# Side-chain swaps in a nanobody designed against adenosylcobinamide kinase

The starting design was a nanobody (VHH) modelled against adenosylcobinamide kinase from Deferribacter, possibly a single domain of the enzyme. Both chains are numbered sequentially, without an antibody numbering scheme.

Target sequence: MVTLITGGIKSGKTDFASKLALKYTNRAYLATAEPIDEEMVKRINKHKAERGNLFHTLEEPIDIHKALKNSSVFEVILIDCMTTWLANLFHYKKDIEEYTTYLLQTISSLNFDIIIITNEVGFGVIPLDSMTRKYVDTLGILNQKIAALADKCFLLVAGIPIKIK

Starting nanobody: QVQLQESGGGLVQAGGSLRLSCAASGSKSILYYAGWYRQAPGKEREFVAAILWDGGTNYADSVKGRFTISRDNAKNTVYLQMNSLKPEDTAVYYCAVNLGRRGYEFYWGQGTQVTVSS

This is the structural model for those sequences.
Amino acid sequence: MVTLITGGIKSGKTDFASKLALKYTNRAYLATAEPIDEEMVKRINKHKAERGNLFHTLEEPIDIHKALKNSSVFEVILIDCMTTWLANLFHYKKDIEEYTTYLLQTISSLNFDIIIITNEVGFGVIPLDSMTRKYVDTLGILNQKIAALADKCFLLVAGIPIKIK
Amino acid sequence: QVQLQESGGGLVQAGGSLRLSCAASGSKSILYYAGWYRQAPGKEREFVAAILWDGGTNYADSVKGRFTISRDNAKNTVYLQMNSLKPEDTAVYYCAVNLGRRGYEFYWGQGTQVTVSS
């Protein structure tokens, strides 16, 4: 089962996603945070300690399809988030089409449930900067492709989930 | 190269106890995750118990209160104490461990048979 959770900044997406994942007994959290320096190692360990009571933490900013393929031990994986993952791909100048293809193929072949957090980009102001506009367009298309594969989709507004699929 | 050594399986009467062990060798990493899974003939592999990075534990409902997972980080070993065993606990038990900092480098044991007779 694939569940997509979208919404704006501070919409309650992470809390709602966590509540869904807590219905499973054996749970993992896939963090896409960028490990940019040695301070990030300390943050990773602190972050693991904060969630280690509830979730096993997977950390992968780029090759999330590999993390998913290698994690069949879990009943559910919460992926937080597509927004950051795509930003990482842009930052490291990865082939966006190739990496989104890897992700979509992997999602289709998993034998466990996943919950995917992303940002809604369809209701915001159109950015003036061309690079930011390309990013927003790309995220919007990625969200559409994920939603097409998803069994359930939710939009979070002010902490309230609206089921849209 | 990581090697997993499972032990402690065997034949036991209903109501009895067994202690499974899974020792990881050839690793310099911390046990970030350790779990036990089981597979009975003709059934899907199922989750039994896990111990997480900070010591949090999770148990399948079918074993809660009867099984206890624990670990010894100095020995890179995870244990499953199985009490009040029932015939439906009969299965091959597998350990799975994560030793990598990224959290998704998993290793599986070969499995150890547990048979609970009526």
């Amino acid at each position: 089962m694939v569940t997509l959770i979208t919404g704006g900044i501070k919409s309650g997406k992470t809390d709602f996603a966590s509540k869904l994942a807590l219905k499973y007994t054996n749970r993992a959290y896939l963090a896409t945070a960028e490990p940019i320096d040695e301070e990030m190692v300390k943050r990773i360990n602190k972050h693991k300690a904060e969630r280690g009571n509830l979730f096993h933490t997977l950390e992968e900013p780029i090759d999330i399809h590999k993390a998913l393929k290698n994690s069949s031990v879990f009943e559910v994986i919460l992926i937080d988030c597509m927004t950051t993952w795509l930003a990482n791909l842009f930052h490291y100048k990865k082939d966006i089409e190739e990496y989104t293809t890897y992700l979509l193929q992997t999602i289709s072949s998993l034998n466990f449930d996943i919950i995917i957090i992303t940002n809604e980009v369809g209701f915001g102001v159109i950015p003036l900067d061309s690079m930011t506009r390309k990013y927003v367009d790309t995220l919007g298309i990625l969200n559409q492709k994920i939603a097409a594969l998803a069994d359930k989709c939710f939009l979070l507004v002010a902490g309230i989930p609206i089921k849209i699929k | 190269q990581v090697q997993l050594q499972e032990s402690g399986g065997g034949l036991v009467q209903a109501g009895g106890s067994l202690r499974l062990s899974c020792a990881a060798s050839g690793s310099k990493s911390i046990l970030y995750y350790a779990g036990w899974y089981r597979q009975a003939p003709g059934k899907e592999r199922e989750f039994v118990a896990a111990i997480l990075w900070d010591g949090g534990t999770n148990y399948a409902d079918s074993v809660k209160g009867r099984f206890t997972i624990s670990r010894d980080n100095a020995k890179n070993t995870v244990y499953l104490q199985m009490n009040s065993l029932k015939p439906e606990d009969t299965a091959v038990y597998y350990c799975a461990v994560n030793l990598g900092r990224r959290g998704y480098e998993f290793y599986w044991g070969q499995g150890t048979q547990v048979t609970v007779s009526s």

The nanobody lay across target strands and a neighbouring helix. Its Y33 (CDR1) and framework Y37 hydrogen-bonded to target N26, while CDR2 met the target around N53 to H56. In CDR3, R101 and R102 formed salt bridges with target E59 and E60, respectively, and Y104 and F106 covered the target's helix and loop between K66 and F74.

Nothing was measured in a laboratory: all structures and outcomes were computed. Each variant was built on, and compared with, the best design so far.

## Y32K + G103A

Y32K + G103A was predicted to impair binding greatly. Binder position 32 in CDR1 only grazed target H56 with either side chain. In CDR3, A103 touched target L58 but lacked glycine's backbone hydrogen bond to target H56, and binder R102 lost its hold on target E59 and E60. The added methyl may have disturbed the loop, although the swaps were not separated.

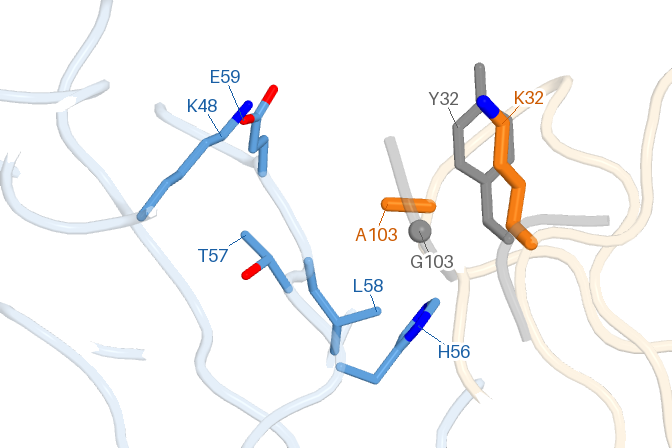
G103A and Y32K near target H56, L58 and E59, with old side chains gray, new ones orange and target residues blue. Throughout, dashed lines are the polar contacts of just the one model drawn; a bond that most other predictions lack is treated as absent in the text.

## W53F + R102F

W53F + R102F came out ahead in the prediction and was carried forward. In CDR2, F53 gave up tryptophan's contact with target K48. Binder F102 lost the salt bridge to target E60, but kept the backbone hydrogen bond to target E59 and packed against target K48, T57 and E59. A ring resting on the nonpolar parts of these side chains may have been worth more than an exposed charge pair.

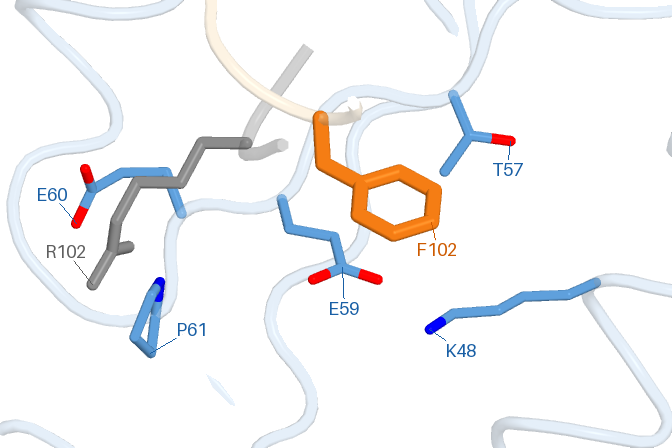
R102F beside target K48, T57, E59 and E60.

## Y59F + R101P

The calculation strongly disfavored Y59F + R101P. Binder position 59 in CDR2 stayed at the fringe of target T25. Binder R101, by then only brushing target T57, became a proline with no lasting contact, and the adjacent F102 came off target K48. Proline restricts the backbone and may have reshaped CDR3.

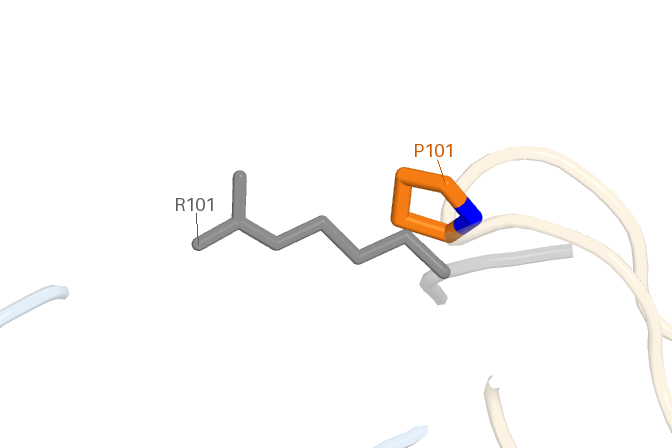
R101P, with no target residue close enough to be drawn.

## K28I + N58V

K28I + N58V underperformed in silico. Binder position 28 in CDR1 made no persistent contact before or after. In CDR2, V58 still packed on target T25 but could not make asparagine's hydrogen bond to target R27. Nearby, binder L52 lost target F55, and binder D54 lost its bond to the backbone of target N53, suggesting a looser CDR2.

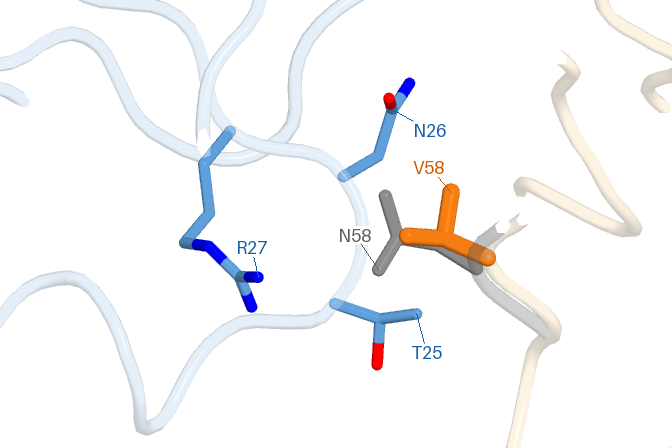
N58V next to target T25, N26 and R27.

## Y33N + G103P

Y33N + G103P was predicted to be very harmful, and the nanobody could no longer be placed reliably. Binder Y33 had hydrogen-bonded to target N26 and packed on target H56, V73 and F74, a span that asparagine is probably too short to cover. Binder G103 had been only lightly in contact, but proline there may also have strained CDR3.

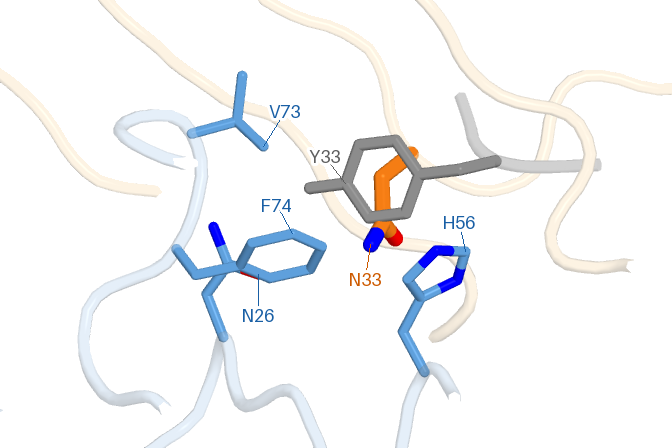
Y33N laid onto the earlier pose, among target N26, H56, V73 and F74.

## L52Y + N58V + Y59F

L52Y + N58V + Y59F was predicted to improve binding and became the best design so far. In CDR2, Y52 kept leucine's packing on target F55 and H56, reached target L54, and hydrogen-bonded to target N26 and the backbone of target R27. Binder V58 again dropped the bond to target R27, F59 remained peripheral, and F102 lost packing on target K48 and T57. The other swaps had each appeared in a variant that fell behind, so the tyrosine, which combines a ring with a hydroxyl, was the likeliest source of the gain.

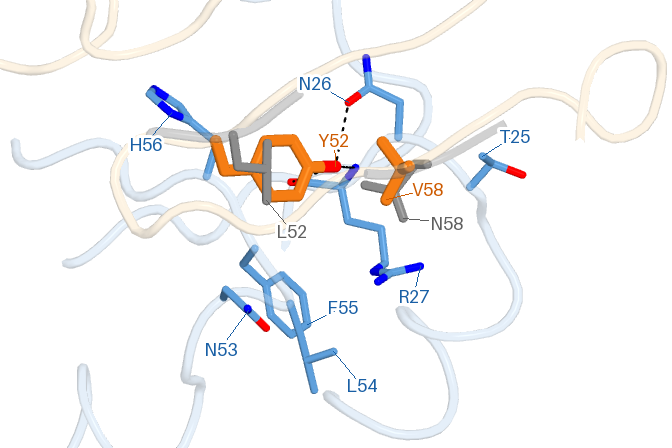
L52Y and N58V near target T25, N26, R27, L54, F55 and H56.

## Y52T + F59N + F106N

Y52T + F59N + F106N came out far behind in the prediction, with no dependable binding mode. Threonine probably could not match the reach of binder Y52. Binder F106 had packed on target N70, S71, V73 and F74, a partly hydrophobic patch less suited to a small amide. Binder F59 had contributed little direct contact.

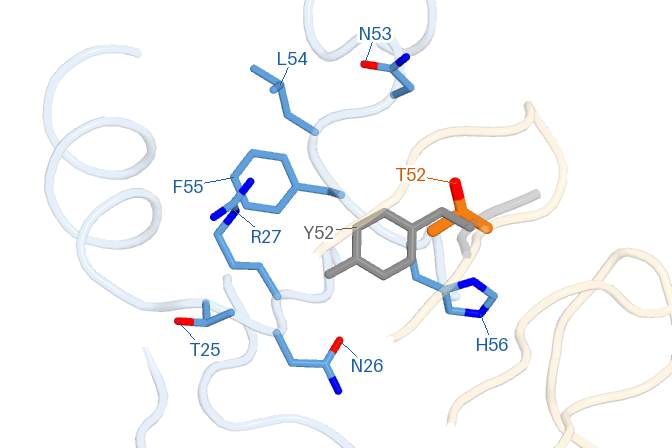
Y52T laid onto the earlier pose, near target N26, R27, L54, F55 and H56.

## Y33L + Y104M

Y33L + Y104M underperformed badly in silico and left the placement uncertain. Binder Y104 had hydrogen-bonded to target E60 while packing on target E60, K66, A67 and N70. Leucine and methionine are hydrophobic, but neither offers the flat ring or hydroxyl of the tyrosine it replaced. Either loss could have been responsible.

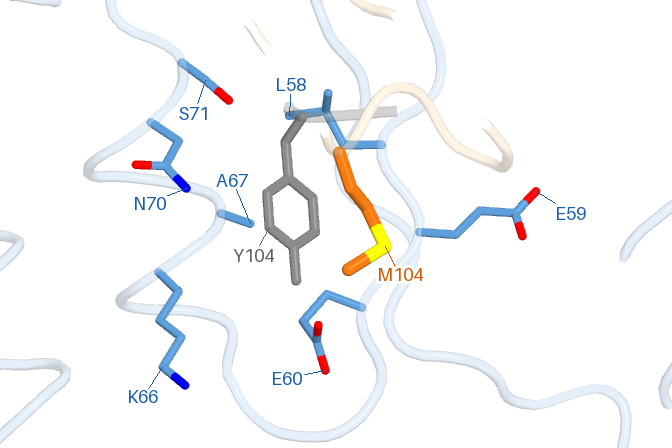
Y104M laid onto the earlier pose, near target E60, K66, A67 and N70.

## Y33D + F102H

The calculation went heavily against Y33D + F102H. Binder D33 lacked the hydrogen bond to target N26 and only skimmed target H56, V73 and F74, while binder H102 lost the backbone bond to target E59. The nanobody shifted, pulling its Y52 off target R27, L54 and F55. A short, charged side chain was probably a poor match for the largely nonpolar surface under binder position 33.

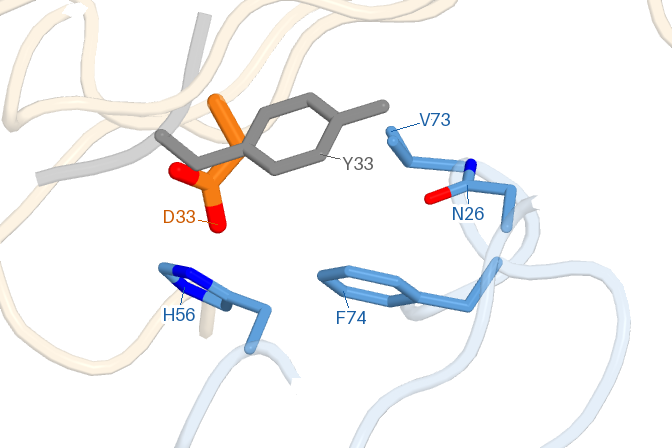
Y33D facing target N26, H56, V73 and F74.

## N98S + G100R

N98S + G100R was predicted to be helpful, and both CDR3 swaps were kept. Neither new side chain held a stable contact, and binder N98 had only brushed target H56. Binder F102, however, regained packing on target T57 and E59. The swaps may have acted through loop shape, but their own contacts did not explain the result.

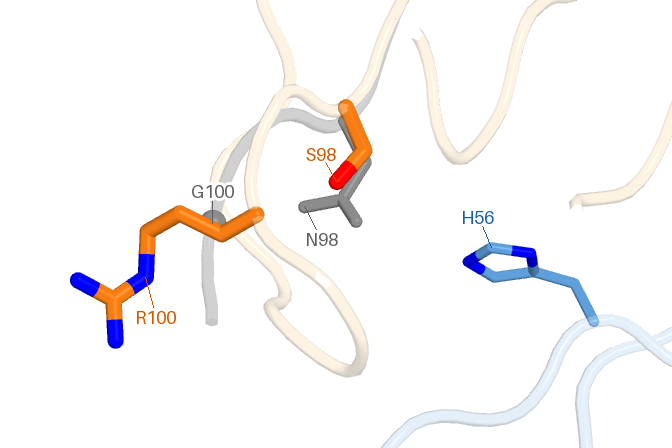
N98S and G100R near target H56.

## G103W + Y104S

G103W + Y104S came out behind in the prediction. Binder W103 packed on target L58, E59, E60 and A67, taking over part of the surface vacated by binder Y104, while S104 made only a backbone hydrogen bond to target N70. Binder F102 lost its contacts with target T57 and E59. The new ring may have partly replaced the tyrosine at the expense of its neighbour.

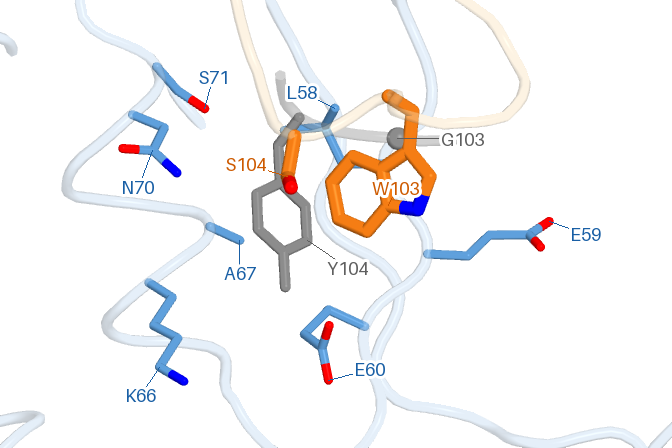
Y104S and G103W beside target L58, E59, E60, A67 and N70.

## Y32H + D54G + Y104M

Y32H + D54G + Y104M was predicted to impair binding severely, and no credible arrangement emerged. Binder Y32 had been marginal at target H56, and glycine removed the side chain with which binder D54 had met target N53. Methionine again displaced binder Y104, making the loss of that ring and its bond to target E60 a plausible cause.

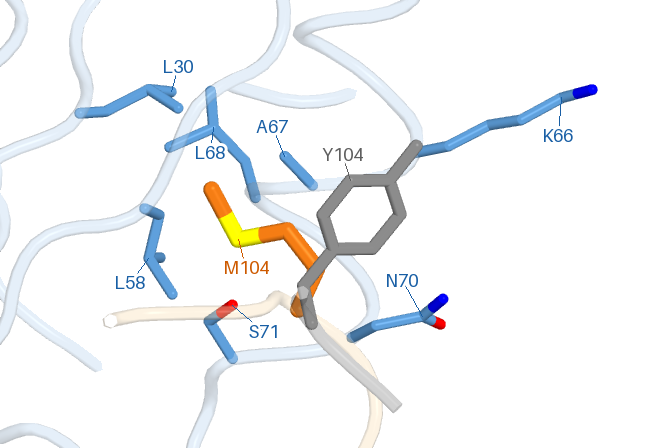
Y104M laid onto the earlier pose, near target L58, K66, A67 and N70.

## G56S + Y104R

G56S + Y104R was strongly disfavored by the calculation, which could not settle on a pose. Binder G56 in CDR2 had only just reached target N53. Arginine at binder position 104 could in principle pair with target E60, but it is flexible and would bring a positive charge close to target K66. The serine may also have constrained CDR2.

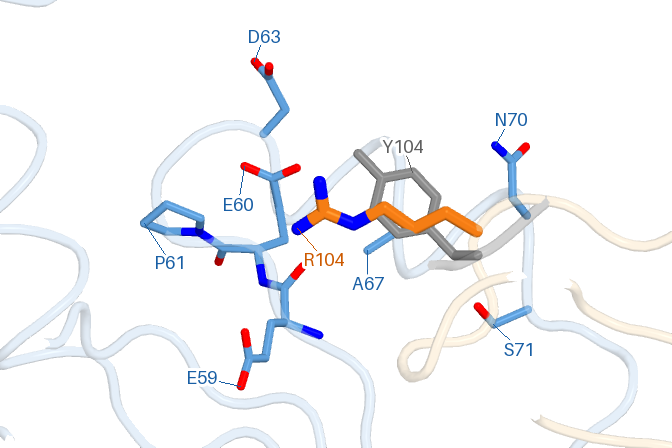
Y104R laid onto the earlier pose, near target E60, D63, A67 and N70.

## Y33W + F53N + F106T

Y33W + F53N + F106T fell far behind in silico, with the complex poorly defined. Tryptophan kept an aromatic ring at binder position 33, but is bulkier than tyrosine and lacks its hydroxyl. Threonine probably covered less of target V73 and F74 than binder F106 had. Binder F53 had made only glancing contact with target H56.

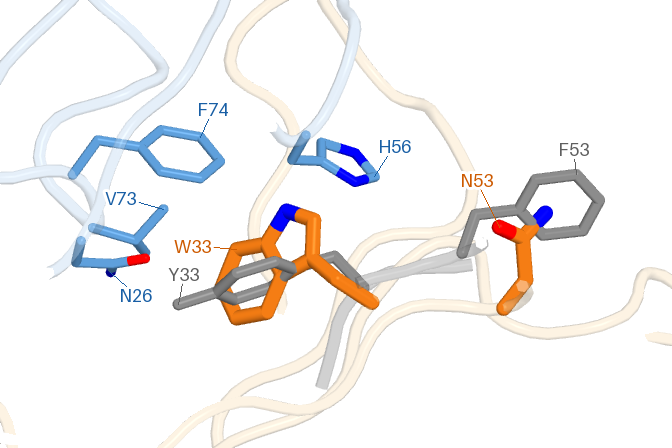
Y33W and F53N laid onto the earlier pose, near target N26, H56, V73 and F74.

## Y52N + Y104F

Y52N + Y104F was predicted to be highly harmful and gave no trustworthy placement. Asparagine at binder position 52 could still form hydrogen bonds but lacked the ring that had rested on target L54, F55 and H56. Binder F104 kept its ring but had no hydroxyl for target E60. Because the swaps came together, the value of that hydroxyl remained unresolved.

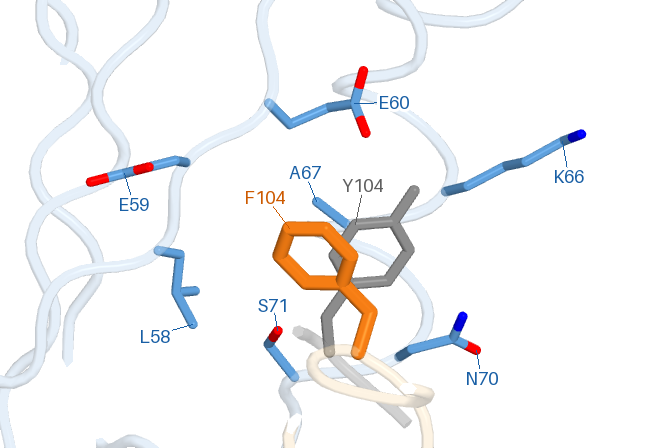
Y104F beside target E60, K66, A67 and N70.

## The final design

The best design overall carried L52Y + W53F + N58V + Y59F + N98S + G100R + R102F. It far outperformed the start in silico, and its predicted interface was confident.

Final nanobody: QVQLQESGGGLVQAGGSLRLSCAASGSKSILYYAGWYRQAPGKEREFVAAIYFDGGTVFADSVKGRFTISRDNAKNTVYLQMNSLKPEDTAVYYCAVSLRRFGYEFYWGQGTQVTVSS

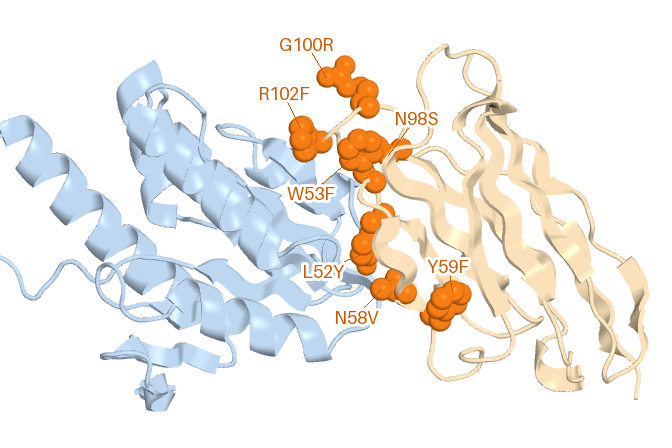
The final complex, with the target pale blue, the binder pale orange and side chains that differ from the start as orange spheres.

## What the predictions favor at this site

The predictions favored aromatic side chains across the interface, with hydroxyls where polar partners were in reach. Binder Y33 and Y52 both hydrogen-bonded to target N26 and packed on target H56, and binder Y104 lay on the target helix while bonding to target E60. Phenylalanine suited binder position 102, against target T57 and E59, and position 106, against target V73 and F74. Framework Y37, F47 and W108, never varied, supported the contact around target T25, N26 and V73.

Every variant that replaced binder Y33, Y52, Y104 or F106 fell behind, as did those that put proline in CDR3 or replaced its G103. All carried several swaps, so individual effects remain inferred. The predictions favor keeping those rings and that glycine, avoiding small or charged substitutes for the rings, and valuing close packing above salt bridges to the target's glutamates.